# A helical minibinder against an Asp23/Gls24 family protein

The starting design is a helical binder of 73 residues that sits against a largely helical face of its target, an Asp23/Gls24 family envelope stress response protein from Lachnospiraceae.

Target sequence: MSSETAHINTITMQTDGCEGVVKIADDVVAIIAGLAASDVKGVASLGGNVTRDVISRLGIKSIGKGVKLSVDADGQANVTLSVNVRYGYNVPETCAKVQDRVKTAIETMTGLSVGEVNIRVASIVVGKSQQPAEKE

Starting binder: SKPLSKEEKREMFEELFEKLLRILEENDIPAREWVKENQEELEKLIESMRKAGIDPEFVEVMEEMMKKILEEN

In silico complex, binder last:
Amino acid sequence: MSSETAHINTITMQTDGCEGVVKIADDVVAIIAGLAASDVKGVASLGGNVTRDVISRLGIKSIGKGVKLSVDADGQANVTLSVNVRYGYNVPETCAKVQDRVKTAIETMTGLSVGEVNIRVASIVVGKSQQPAEKE
Amino acid sequence: SKPLSKEEKREMFEELFEKLLRILEENDIPAREWVKENQEELEKLIESMRKAGIDPEFVEVMEEMMKKILEEN
Repeated sequence: MSSETAHINTITMQTDGCEGVVKIADDVVAIIAGLAASDVKGVASLGGNVTRDVISRLGIKSIGKGVKLSVDADGQANVTLSVNVRYGYNVPETCAKVQDRVKTAIETMTGLSVGEVNIRVASIVVGKSQQPAEKE
Repeated sequence: SKPLSKEEKREMFEELFEKLLRILEENDIPAREWVKENQEELEKLIESMRKAGIDPEFVEVMEEMMKKILEEN
């Protein structure tokens, strides 16, 4: 009775024999994609309201919260994520680097084939000291 | 799709783990304390990755860096 509720956000199109793998990889892939995107120069943060309160409550899985993952009919993983880009960086170039870094990280770590990495630019962040949290 | 060398993969994996720690620190969460307080969850995540067939090099890097944090601090 309990096993069917364990497949939240699991993409089952890849294979039935790896059902557990797809389920766990979904959570892990989202975290990995978020970290890879955040590591690109010019990315200030991920979109999706990841704050210190959220991280304190939800832990590392909150890093992947703004990442959407799906598998298309060809078995390719498709990723959509939001980023906040630092002012002064070229947006198209930064997004291209995010796409490449995320694709490389996922394919290297999981062996999944990545089809599309769709980047949404949620905002442009001005300056590195733009409003410490306590002033807001 | 070009495979990364073992050294390049390991370097990428270390950078990703370090980015995780940096995100914690940027949010006033000391990375050492977080790792200690979430040790069971991290061990469970690592085991899940191993069972799922995630690249063994990443699993090794995570285990090494976690152990280093627990032992040094």

The binder's first helix runs across the site. Its K9, M12 and F13 lie against the patch formed by target A105, T108 and M109, while its L16, L20, I23 and L24 follow a hydrophobic track over target L35, A36, I60, I63 and I55. The second helix reaches target I60, I24 and V28, and the following loop and third helix meet target M109. Every structure and every verdict on binding here comes from prediction, and none has been measured.

Each mutant is compared with the parent, meaning the best design so far, and swaps always refer to binder residues.

## The first helix and the surface around target M109

F13K+S48V is expected to reduce affinity sharply. In the parent, binder F13 rests on target T108 and M109, and binder S48, in the second helix, meets target I24. The mutant cannot be placed on the target with confidence. Trading an aromatic ring for a charged amine beside a methionine is a plausible cause, though the valine may share the blame.

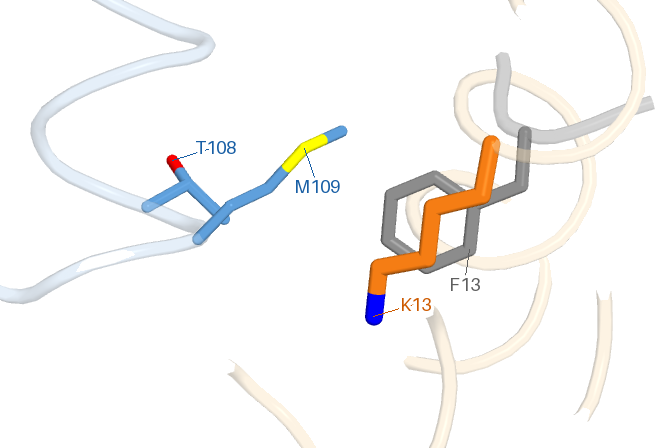
F13K beside target T108 and M109, with the old side chain in gray, the new one in orange and target residues in blue. In every panel, a dashed line is a polar contact in that particular model; a bond that most other predictions lack is treated as absent in the text.

E15R leaves predicted affinity about where it is, and the parent stays. Binder E15, in the first helix, sits near another negative charge, target D39. Arginine turns that pairing into a salt bridge but brings its own positive charge close to target R101, so the gain and the cost may simply cancel.

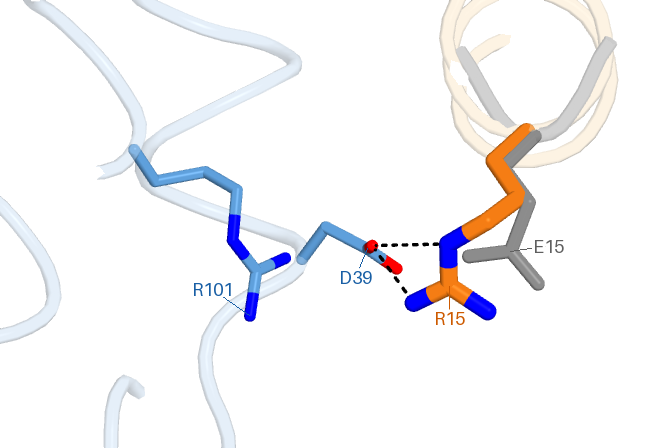
E15R with target D39 and R101.

A large loss of affinity is expected from M12F+L16W. Binder M12 lies on target A105 and T108, and binder L16 on target L35 and A36, but with both enlarged no reliable binding mode emerges. Both replacements are hydrophobic, which suggests a problem of size or shape at one site or both.

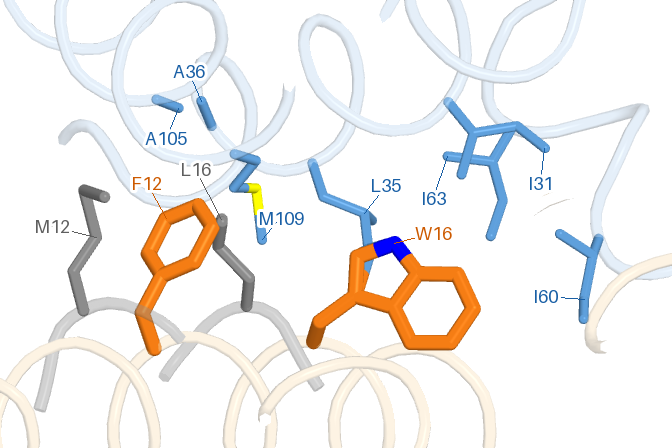
M12F+L16W among target I31, L35, A36, I60, I63, A105 and M109.

F58S, on its own, is expected to reduce affinity severely. The ring of binder F58 reaches from the third helix to target M109, and without it the complex is no longer well defined. A small, polar serine offers little surface to a methionine, and the ring may also help hold the binder's own helices together.

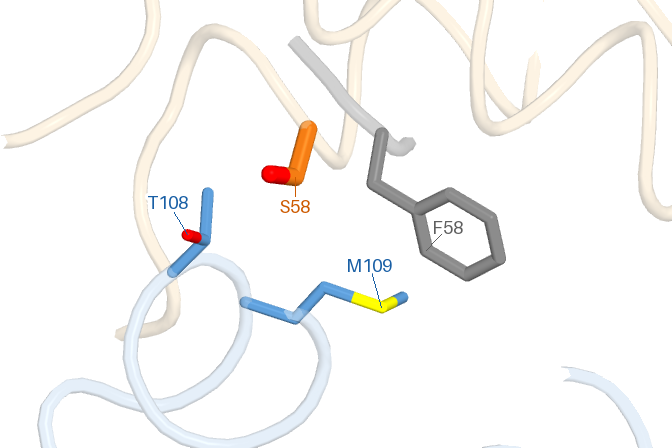
F58S laid onto the parent's pose, beside target T108 and M109.

With K9S+L24Q, predicted affinity falls steeply. These swaps lie toward opposite ends of the first helix, where binder K9 leans on target T108 and binder L24 on target I55. Serine shortens the reach at one end and glutamine brings an amide to a nonpolar contact at the other. Either could matter, and the mutant's placement is too uncertain to say more.

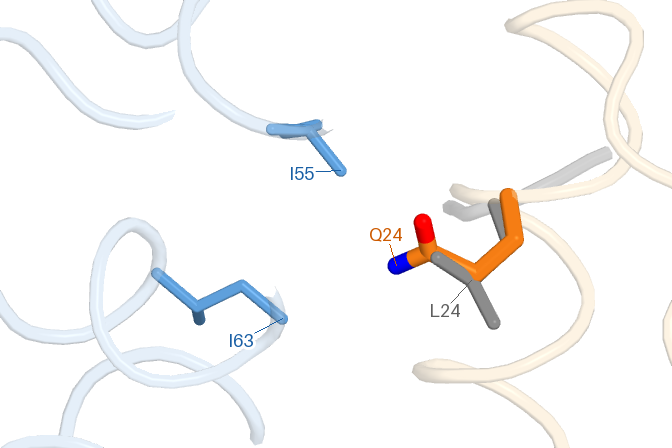
L24Q overlaid on the parent's pose, with target I55 and I63.

L16R+K51E is also expected to reduce affinity greatly. Binder L16 sits on the nonpolar target pair L35 and A36, whereas binder K51, in the second helix, has no lasting partner on the target. The mutant yields no trustworthy complex. The cost of burying arginine's charge is the likelier explanation, although the charge reversal at 51 comes with it and cannot be excluded.

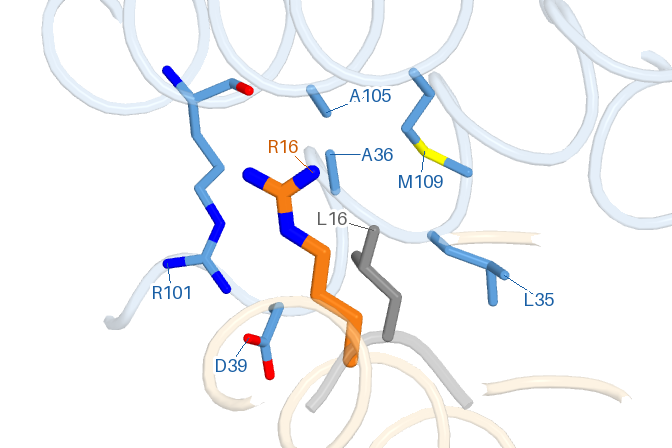
L16R laid onto the parent's pose, among target L35, A36, D39, R101, A105 and M109.

## The surface from target V28 to M109

For L45A+K51L, the expectation is a much lower affinity. Binder L45 only grazes target V28 and I60, and binder K51 makes no steady contact, yet changing these second-helix residues leaves the binder without a dependable position. The contacts do not explain so large an effect; disturbed packing within the binder is one possibility.

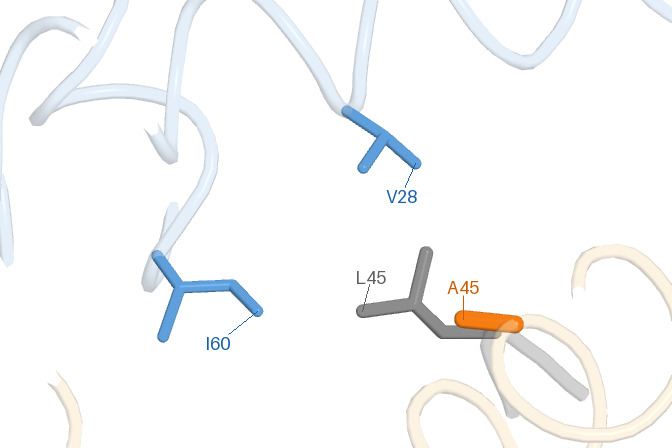
L45A superposed on the parent's pose, near target V28 and I60.

I54V+F58Y brings a large predicted drop in affinity. In the parent, loop residue I54 brushes target M109 and T110, and binder F58 lies against that same methionine. The swaps only trim one carbon and add one hydroxyl, but the mutant has no convincing bound arrangement. This corner may need a close fit, though the two effects cannot be separated.

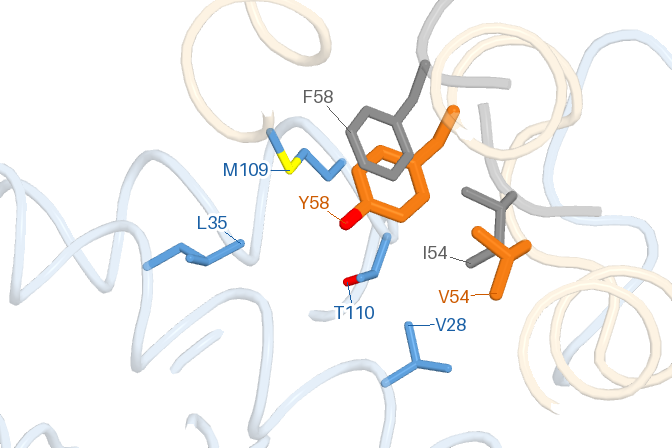
I54V+F58Y with target V28, L35, M109 and T110.

F13Y is expected to enhance affinity, and this mutant becomes the parent. Tyrosine lies on target T108 and M109 just as phenylalanine does, so the contacts alone do not account for the gain. Perhaps the ring preserves the packing on methionine while the hydroxyl suits a partly exposed edge of the interface.

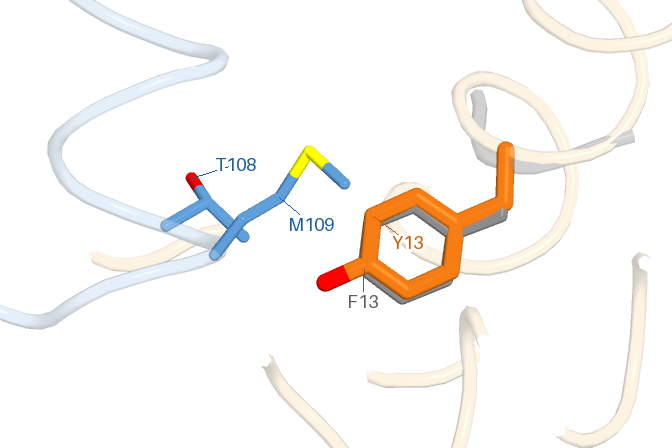
F13Y against target T108 and M109.

## The polar edge at target S38 and D39

K19T+E26D is expected to enhance affinity over the F13Y parent, and both swaps are carried forward. Binder K19 lies along target S38 and D39 and hydrogen bonds to the S38 backbone. Threonine still touches both, but bonds to D39 instead and also packs against target L35. Farther along the first helix, binder E26 skims target A44 and R86, while the shorter aspartate skims only A44.

Neighbouring residues adjust too: binder R22 takes up a hydrogen bond to the backbone of target S38, and binder I23 settles against that serine. With a methyl and a hydroxyl, threonine seems well suited to this border between nonpolar and polar surface, but neither swap is tested alone, so the credit belongs to the pair.

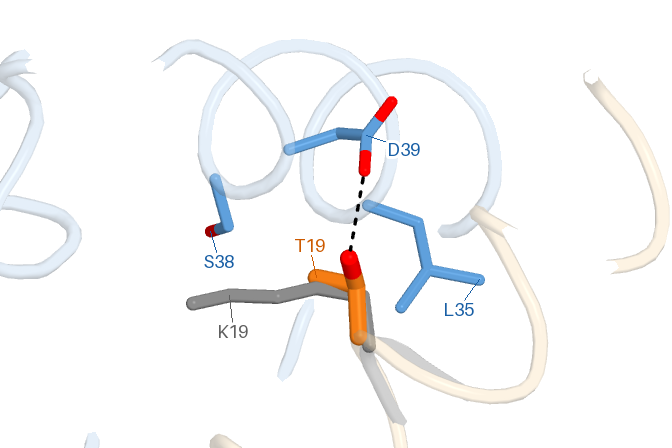
K19T with target L35, S38 and D39.

## The binder loop and the helices around it

D55N is expected to reduce affinity and is not kept. Binder D55, in the loop before the third helix, touches target M109 and forms a backbone-to-backbone hydrogen bond with it. Asparagine retains both interactions, leaving the loss unexplained by contacts. The negative charge might help to shape the loop or steady the start of the next helix.

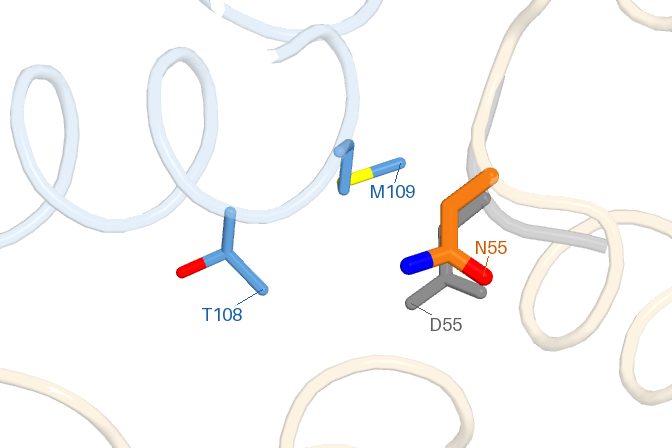
D55N beside target T108 and M109.

Predicted affinity also declines with I54F. In the current parent, binder I54 nestles against target V28, I32 and M109. Phenylalanine keeps the first two but exchanges M109 for T110. Elsewhere, binder W34 gains target G59, while binder L20 loses target L35 and binder I23 loses target S38 and I63. The larger ring appears to shift the binder at the expense of its first helix.

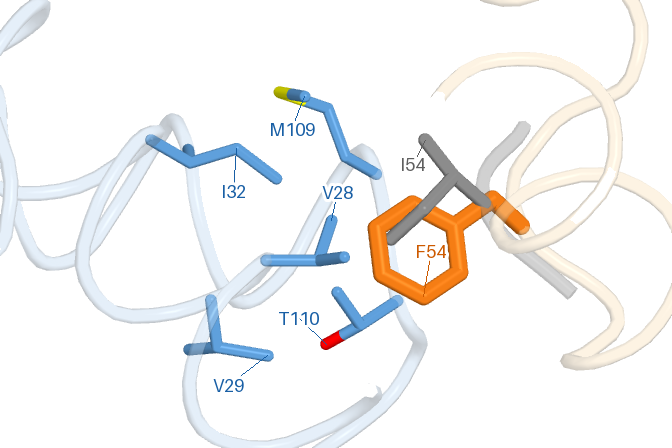
I54F among target V28, V29, I32, M109 and T110.

L16D+R22K is expected to reduce affinity drastically. Binder L16 now contacts target M109 as well as L35 and A36, and binder R22 supplies the hydrogen bond to the target S38 backbone. No credible docking remains after the swaps. A carboxylate on that nonpolar patch is probably costly, in keeping with the other mutants that replace L16, but lysine may also fail to reproduce the arginine's bond.

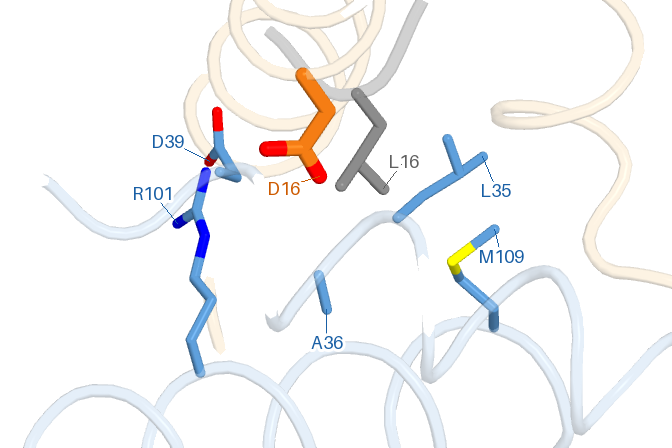
L16D laid onto the parent's pose, with target L35, A36, D39, R101 and M109.

Lower affinity is the prediction for E15H+I54F. In this parent, binder E15 offsets its closeness to target D39 with a salt bridge to target R101; histidine loses the bridge and hardly reaches D39. Binder F54 meets target V28, M109 and T110 but gives up I32.

Binder W34 and L45 pick up target G59 and I60, respectively, while binder L4, M12 and L16 let go of target T104, R101 and M109. Again the second helix gains contacts as the first loses them. Since I54F is unfavourable alone, the histidine's share is unclear.

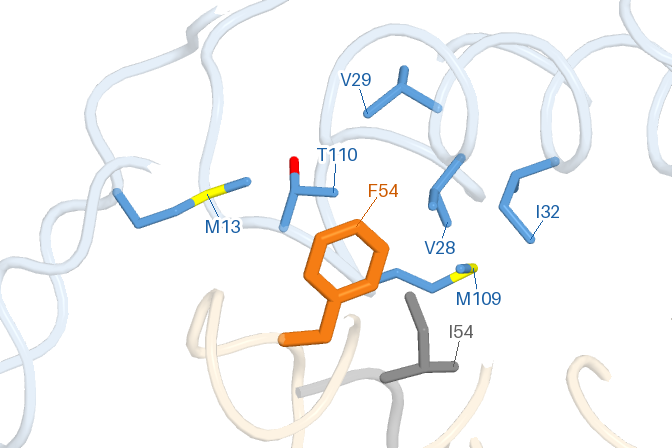
I54F with target M13, V28, V29, I32, M109 and T110.

D28N+F58L is expected to reduce affinity. Binder residue 28, in the loop after the first helix, only brushes target R52 as either acid or amide, and leucine at 58 still reaches target M109. However, binder L24 loses target I60 and binder I54 loses target I32. Leucine may support the surrounding packing less well than the ring does, although D28N could contribute.

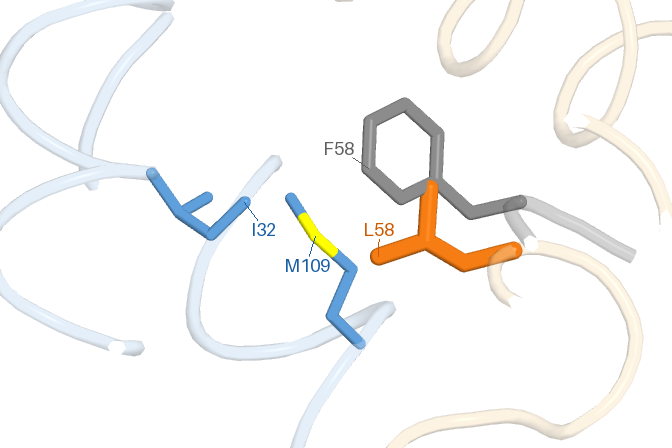
F58L near target I32 and M109.

N38Q lowers the expected affinity, so the parent is retained. Binder N38, in the second helix, has no consistent target contact, and the longer glutamine reaches target G59. Binder W34 gains target I55 and G59, and binder L42 gains target I60. In exchange, binder L16, I23 and L24 lose target M109, S38 and I60, respectively. As with I54F, new second-helix contacts do not seem to repay those lost from the first.

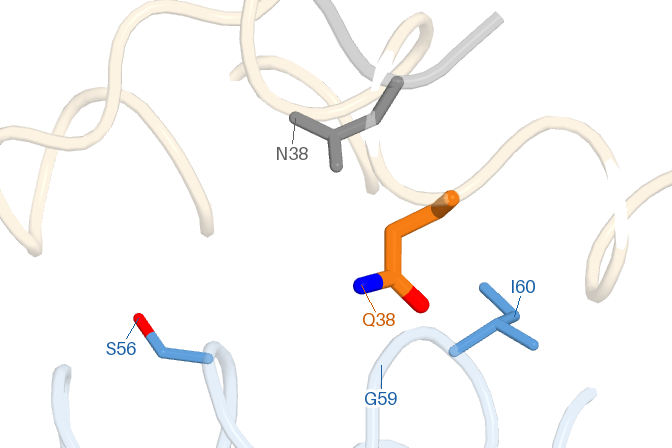
N38Q with target S56, G59 and I60.

## The interface as a whole

The best design is F13Y+K19T+E26D. Its interface is confidently modelled, and it is expected to have a much higher affinity than the starting design.

Final binder: SKPLSKEEKREMYEELFETLLRILEDNDIPAREWVKENQEELEKLIESMRKAGIDPEFVEVMEEMMKKILEEN

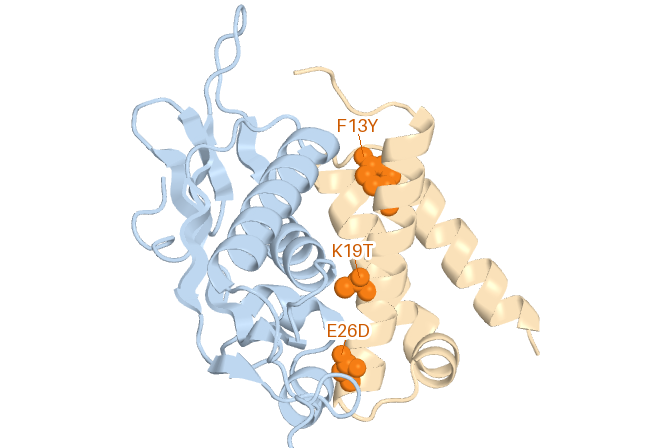
The final complex, with the target in pale blue, the binder in pale orange and the side chains changed by F13Y+K19T+E26D as orange spheres.

The predictions favour a binder whose first helix lays a nonpolar stripe along this target, through M12, L16, L20, I23 and L24. Leucine is the safe choice at binder position 16, over target L35 and A36: mutants with tryptophan, arginine or aspartate there all fare far worse, though each carries a second swap. Around target M109, the preferred binder residues are tyrosine at 13, phenylalanine at 58, isoleucine at 54 and aspartate at 55.

At the polar edge, the favoured arrangement has binder T19, introduced together with D26, hydrogen bonding to target D39, while binder R22 holds the backbone of target S38. Binder position 15 lies between opposite target charges, and reversing its charge brings no clear predicted benefit.

The models argue against putting charged or small polar side chains on the nonpolar contacts, adding an aromatic ring at binder position 54, or neutralising position 55. They also discourage extra second-helix contacts near target G59 and I60 when these come at the cost of the first helix's fit.